Student: The target is UMP kinase from Campylobacterota, possibly just one domain of it: MGSDLIIKATKVDGIYDKDPNKFKDAKKLDTLSYNDALIGDIEVMDDTAISLAKDNKLPIVVCNMFKKGNLLQVIKHQQGVFSMVK

The starting binder is a nanobody, numbered sequentially rather than by an antibody scheme: QVQLVESGGGLVRTGGSLRLSCAASGSSFSISIAKWYRQAPGLQREWIATIRRTRPNKYASSVEGRFTGSRENEETVYLYLNNLEPEDTAVYYCEVYILSTRRNYWGQGTQVTVSS

The predicted pose of the binder on its target:
Amino acid sequence: MGSDLIIKATKVDGIYDKDPNKFKDAKKLDTLSYNDALIGDIEVMDDTAISLAKDNKLPIVVCNMFKKGNLLQVIKHQQGVFSMVK
Amino acid sequence: QVQLVESGGGLVRTGGSLRLSCAASGSSFSISIAKWYRQAPGLQREWIATIRRTRPNKYASSVEGRFTGSRENEETVYLYLNNLEPEDTAVYYCEVYILSTRRNYWGQGTQVTVSS
Repeated sequence: MGSDLIIKATKVDGIYDKDPNKFKDAKKLDTLSYNDALIGDIEVMDDTAISLAKDNKLPIVVCNMFKKGNLLQVIKHQQGVFSMVK
Repeated sequence: QVQLVESGGGLVRTGGSLRLSCAASGSSFSISIAKWYRQAPGLQREWIATIRRTRPNKYASSVEGRFTGSRENEETVYLYLNNLEPEDTAVYYCEVYILSTRRNYWGQGTQVTVSS
């Protein structure tokens, strides 16, 4: 759904355990807690942004905006390719 | 299945240097953040360094300027101990977070002994 969430549009399909452009065995993580994202030192958002989202109880959706139709699929249908922090 | 091993400790004279290693093994795991601790006999464990993937390292004031952390690759981090003093004598531990397992892992520790 579109209300009361943060969307982080990126060039990659979501949050990975390491850089998927450098490592073919990078693992996409479909859902993370805020604490996992903070401890995990993820590149897509800085710690301040994640902490603010946590304090305000705003889910974060990380998705590839350059994949045709993906942003729309994520926003309107909760489908497509993304990772979520909540 | 993740095994974490510290190495590189030993006996060194005052003013000497050592390189400690903390390595995760088992398969293609990636260390997200590594923390170094030390524990001298009879004392509580003390945090000394945090090594991050994308952000600057942080150090306890007791070691800042003398100890330097670095990331070798996705599975291994180092702690360079320079200008060692007898007060640095301790067992050194690393704790790592691996995002793919969402767990912390500790190593067994490596002994550093600094003689006068």

Where do they meet?

Tutor: On an acidic surface of loops, helices and strands. The binder's CDR2 faces target D41, E43 and D47. CDR1 lies along target K18, D25, I39 and G40, while CDR3 reaches target D17, L29 and D36. All structures and outcomes here are computed, not measured. Each variant is compared with the best so far, the working design.

Student: How does S100→D change affinity for the target?

Tutor: It probably lowers it sharply. This CDR3 serine rests against target D17, and with aspartate no reliable binding pose emerges. Repulsion between neighbouring carboxylates is a likely cause.

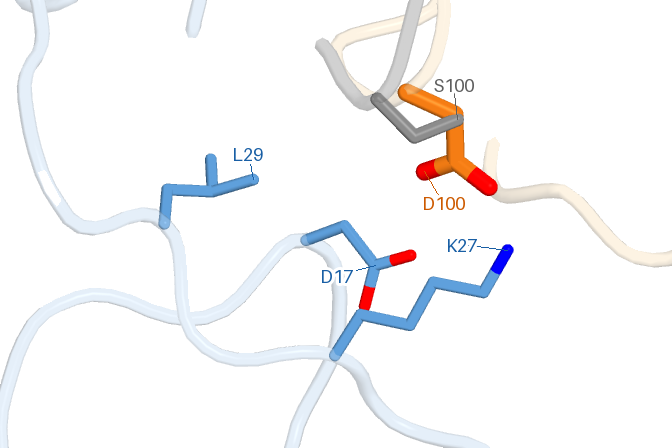
S100→D near target D17, K27 and L29, with the old side chain gray, the new one orange and target residues blue. Throughout, dashed lines are the polar contacts of just the one model drawn; the text counts only contacts that most of the models share.

Student: Is S32→G predicted to strengthen or weaken binding?

Tutor: Neither; predicted binding stays about the same, so serine stays. In CDR1, it hydrogen-bonds to the backbone of target G40. Glycine only grazes that region, but new bonds from binder I33 and R53 to the target backbone may compensate.

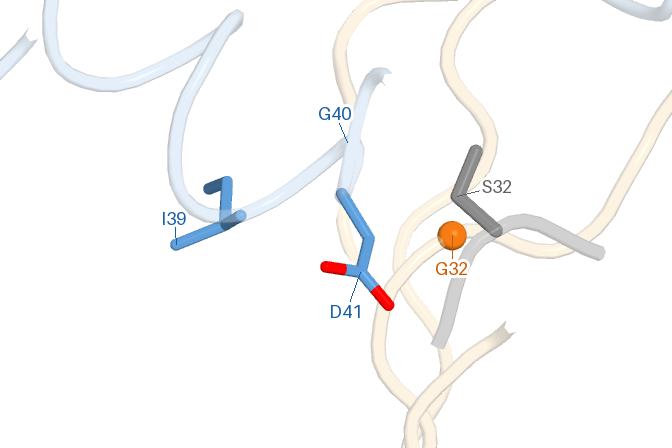
S32→G beside target I39, G40 and D41.

Student: Should I expect R53→N, R55→I and S100→N to leave binding intact, or change it?

Tutor: Expect a change, much for the worse, with no dependable pose. In CDR2, R53 bonds to the backbone of target D17. R55 forms salt bridges with target D41 and D47 and bonds to the backbone of I42 and M45. Isoleucine's side chain can do neither, though the three mutations can't be separated.

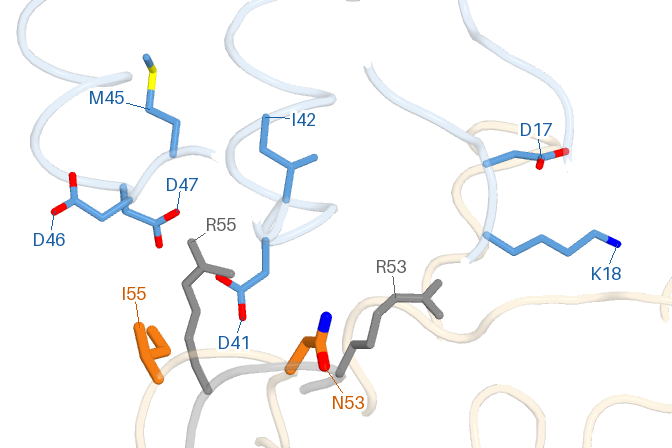
R55→I and R53→N near target D17, D41 and D47.

Student: What does R53→K do to affinity?

Tutor: It probably raises it, and this becomes the working design. Lysine keeps the positive charge and the hydrogen bonds to target D17 and D41, and adds packing against D41. The slimmer side chain may fit better.

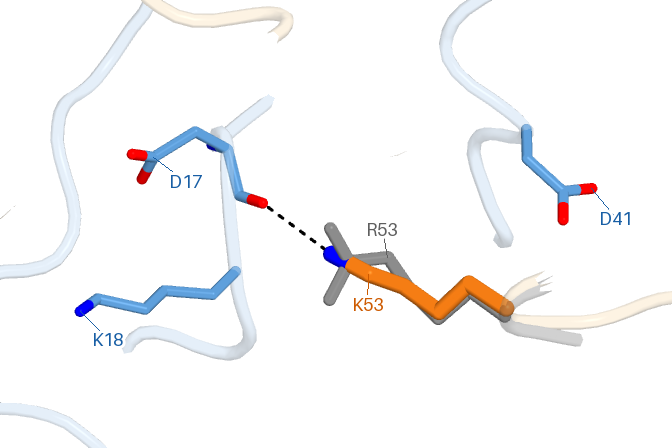
R53→K among target D17, K18 and D41.

Student: Is Y97→N predicted to help or hurt?

Tutor: To hurt. This CDR3 tyrosine hydrogen-bonds to target D36 and covers I39 and G40. Asparagine reaches only I39, and binder T54 loses its bonds to target D41. The ring seems to fill space that a small amide cannot.

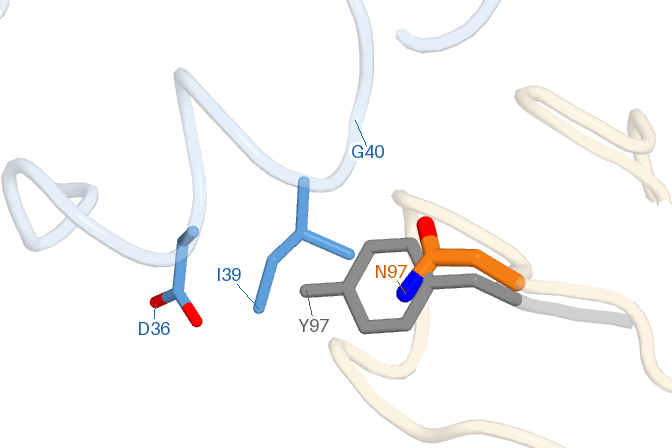
Y97→N facing target D36, I39 and G40.

Student: Should binding survive S32→D, L99→F and R102→F?

Tutor: It is predicted to suffer badly, with no credible pose. In CDR3, L99 nestles against target L29, D36 and G40, and R102 bonds to the backbone of T31. The rings may crowd this patch, while binder D32 brings negative charge to an acidic surface. Any could be responsible.

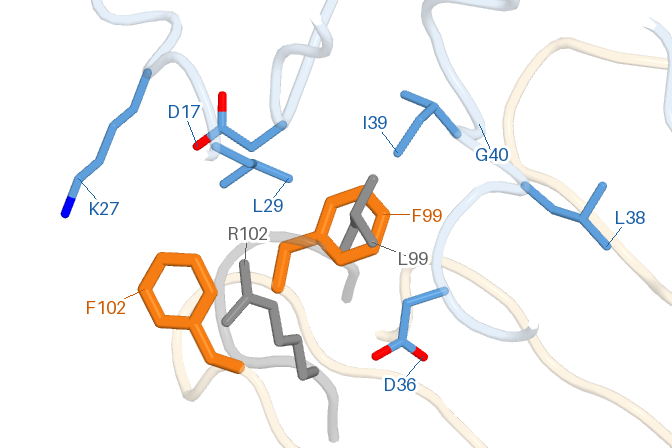
L99→F and R102→F near target L29, D36 and G40.

Student: How do S28→Q, S30→K and T54→N change affinity?

Tutor: They probably lower it. In CDR1, Q28 gains a backbone bond to target K18, but K30 loses serine's bond to the target D17 backbone and puts like charge beside K18. In CDR2, N54 still bonds to target D41 but gives up threonine's packing on E43. Binder K53 also lets go of target D17, so the losses appear to outweigh the gain.

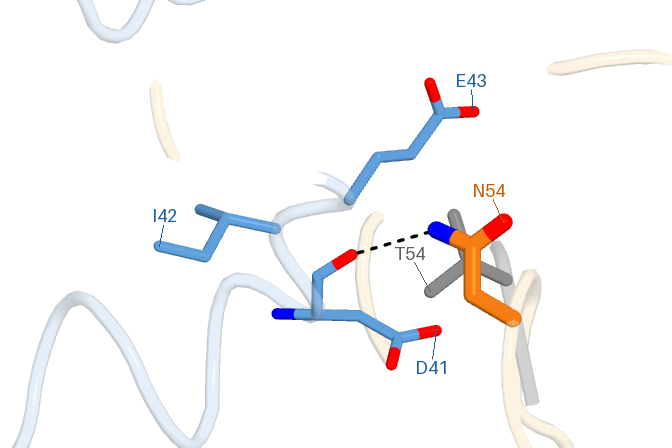
T54→N beside target D41, I42 and E43.

Student: Is the variant with R55→Y, L99→G and R102→N predicted to bind more strongly or more weakly?

Tutor: Far more weakly, with no trustworthy pose. Tyrosine lacks the charge that pairs with target D41 and D47, glycine has no side chain to lay against L29, and asparagine may be too short to reach T31.

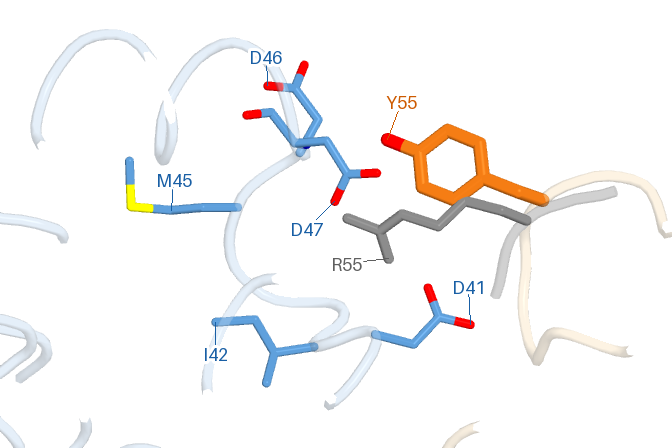
R55→Y, with the variant laid onto the earlier design's pose, near target D41, M45 and D47.

Student: Should I expect R52→H to change binding?

Tutor: Expect it to stay about intact; the working design keeps arginine. This CDR2 residue trades salt bridges with target D41 and D47 for a hydrogen bond to D41. Binder R55 already pairs with both, which may make the second arginine dispensable.

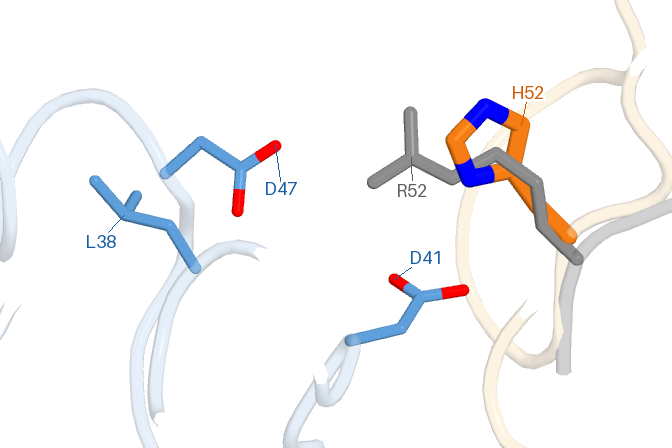
R52→H near target L38, D41 and D47.

Student: What happens to affinity with S28→R, R55→I and S100→G?

Tutor: It probably falls steeply, and no convincing pose appears. Binder S28 only brushes the target here, and S100 rests on target D17. Losing R55's charge and hydrogen bonds is my main suspect, though it isn't isolated.

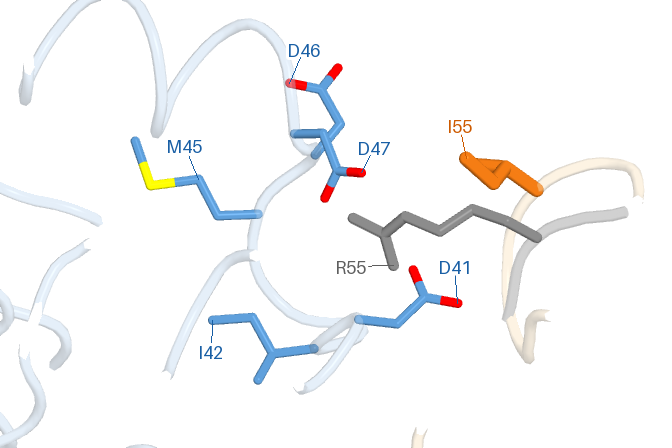
R55→I near target D41, I42, M45 and D47.

Student: Are S30→N, L99→A and S100→D predicted to strengthen or weaken binding?

Tutor: To weaken it greatly, leaving the pose unresolved. Aspartate beside target D17 does that alone in the starting design, so we learn little about altering binder S30 near target K18 or trimming binder L99.

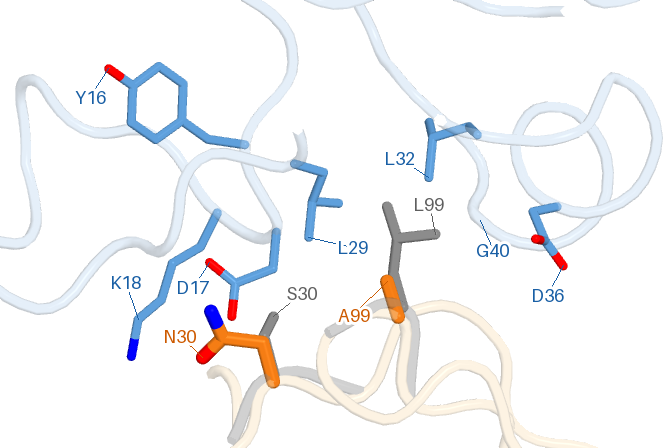
L99→A and S30→N, with the variant laid onto the earlier design's pose, near target D17, K18 and L29.

Student: Would S30→W, T54→M and Y97→F leave binding intact?

Tutor: No, the prediction is much worse. W30 packs against target K18 and F23 but drops the bond to D17, as does binder K53. M54 and F97 trade side-chain hydrogen bonds for packing on target D41 and D36, respectively. The bulky tryptophan may disturb the target's D17 loop, but these contacts don't settle the cause.

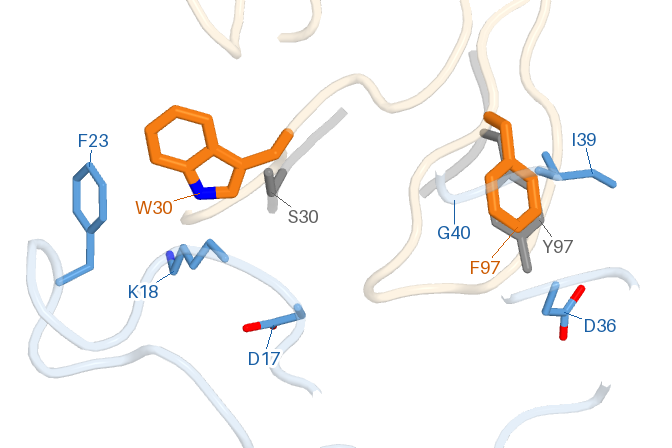
Y97→F and S30→W near target K18, F23, D36 and I39.

Student: How do T54→I, K58→Q and Y97→F change affinity?

Tutor: They probably raise it, and all three join the working design. I54 keeps its backbone bond to target D41 and packs against D41 and E43. F97 covers target D36, I39 and G40 without a hydroxyl. Position 58, in CDR2, makes no lasting contact either way. Credit can't be divided, but F97 alone seems unlikely to explain the previous variant's drop.

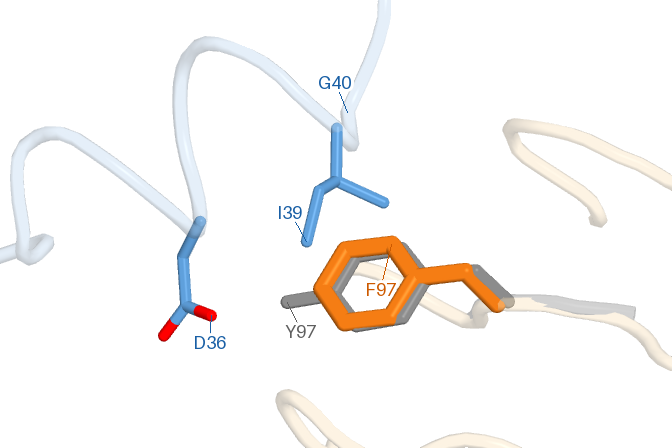
Y97→F against target D36, I39 and G40.

Student: Do the predictions have S28→N, K53→W and R55→M strengthening or weakening binding?

Tutor: Weakening it severely, with no settled pose. S28 bonds to target D25 in the working design, but the larger change is probably stripping two positive charges from CDR2, which faces target D41 and D47.

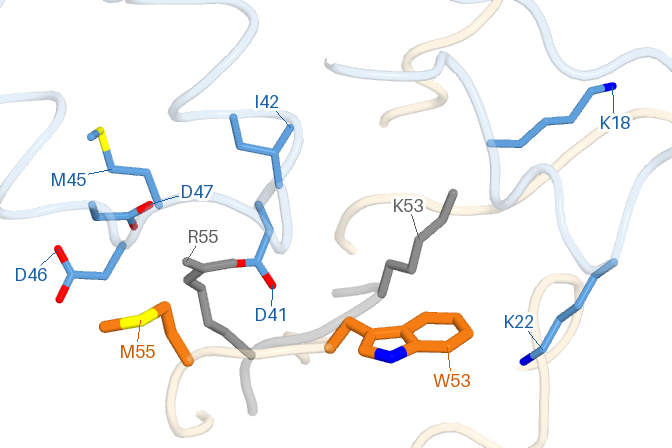
R55→M and K53→W near target K18, D41 and D47.

Student: Should I expect K53→H, I54→K and R55→V to preserve binding or change it?

Tutor: Expect a change for the worse. H53 loses the bond to target D17, and V55 makes no stable contact. Yet K54 takes over much of arginine's role, pairing with target D47 and bonding to the backbone of I42 and M45. A cation in that pocket may be why a pose survives.

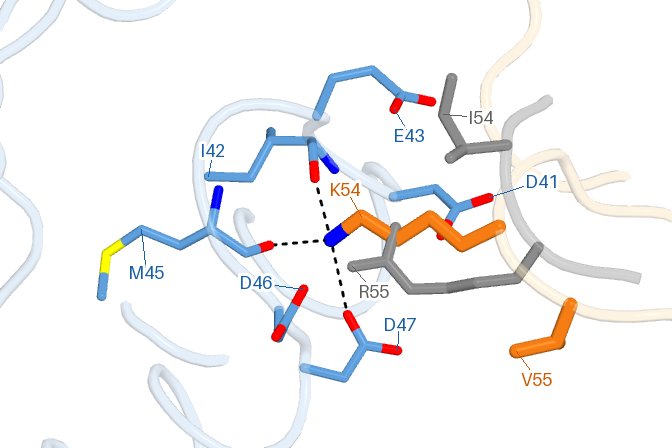
I54→K and R55→V near target I42, M45 and D47.

Student: How do S30→A, R52→H and F97→L affect affinity?

Tutor: They probably lower it. A30 cannot hydrogen-bond through its side chain to target D17, H52 hardly reaches D41, and L97 contacts only I39. Binder R55 also loses its bonds to target I42 and M45. Since R52→H is roughly neutral alone in an earlier design, I suspect the lost ring or hydroxyl.

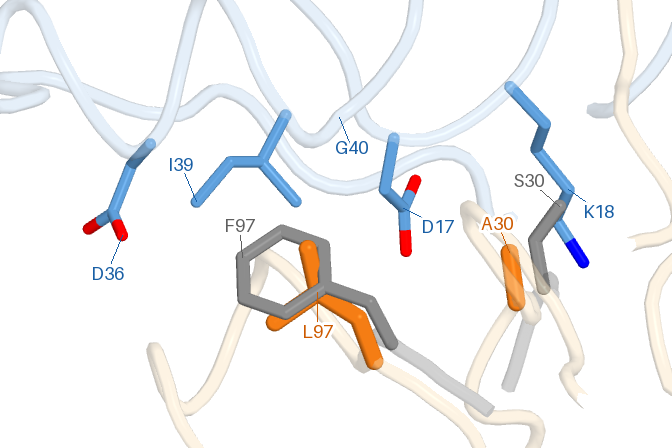
F97→L and S30→A near target D17, K18, D36 and I39.

Student: Are F29→Y, I33→N and S100→R predicted to tighten or loosen binding?

Tutor: To tighten it, and all three are carried forward. R100 forms a salt bridge with target D17, packs on K27 and bonds to the backbone of D25, despite nearby positive K18. In CDR1, Y29 has no persistent contact, while N33 keeps target I39 but loses D41. Arginine is the likeliest contributor, though not isolated.

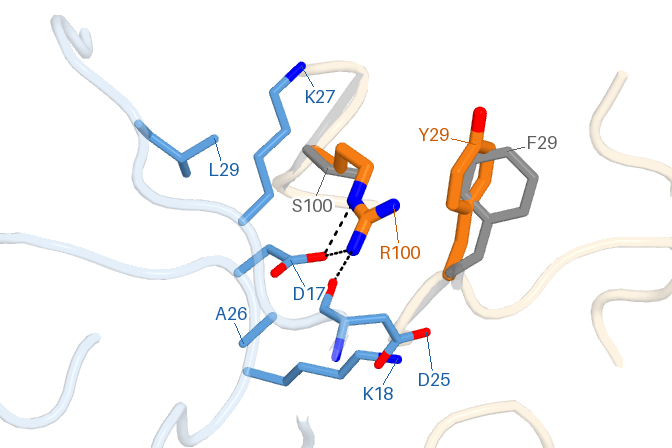
S100→R and F29→Y near target D17, K18, D25 and K27.

Student: Should S32→T, F97→H and R100→K leave binding as it is?

Tutor: No, they are predicted to make it much worse. T32 still packs on target G40. H97 bonds to target D36 but no longer covers G40. K100 touches target D17 without the salt bridge or the bond to D25, hinting that charge alone cannot replace arginine's reach and shape.

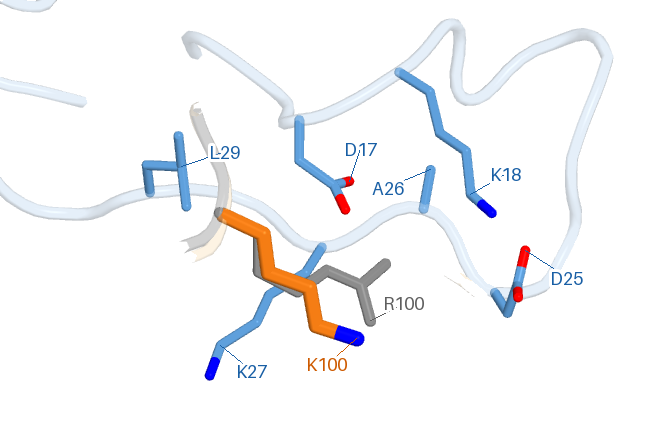
R100→K near target D17, D25 and K27.

Student: Which design comes out best overall?

Tutor: The one with F29→Y, I33→N, R53→K, T54→I, K58→Q, Y97→F and S100→R. It has a confidently modelled interface and is predicted to bind far better than the start: QVQLVESGGGLVRTGGSLRLSCAASGSSYSISNAKWYRQAPGLQREWIATIRKIRPNQYASSVEGRFTGSRENEETVYLYLNNLEPEDTAVYYCEVFILRTRRNYWGQGTQVTVSS

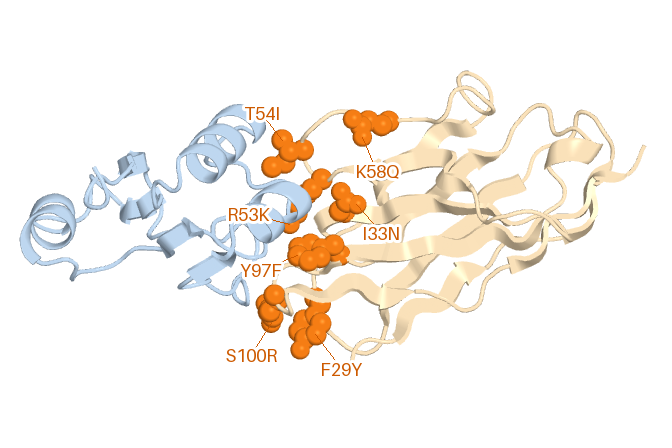
The final complex, with the target pale blue, the binder pale orange and side chains that differ from the start as orange spheres.

Student: So what does this target want from a binder?

Tutor: The predictions favor well-placed positive side chains: arginine at binder 55 for the pocket around target D41, I42, M45 and D47, lysine at 53 between target D17 and D41, and arginine at 100 against target D17. They favor nonpolar packing alongside, with isoleucine at 54 and an aromatic ring at 97 over target I39 and G40. Binder S30, L99 and R102 look worth keeping, although they change only in combinations, while 32 and 52 tolerate some substitution. Avoid an acid at 100, a smaller side chain at 97, and removing the cation from the pocket that R55 fills.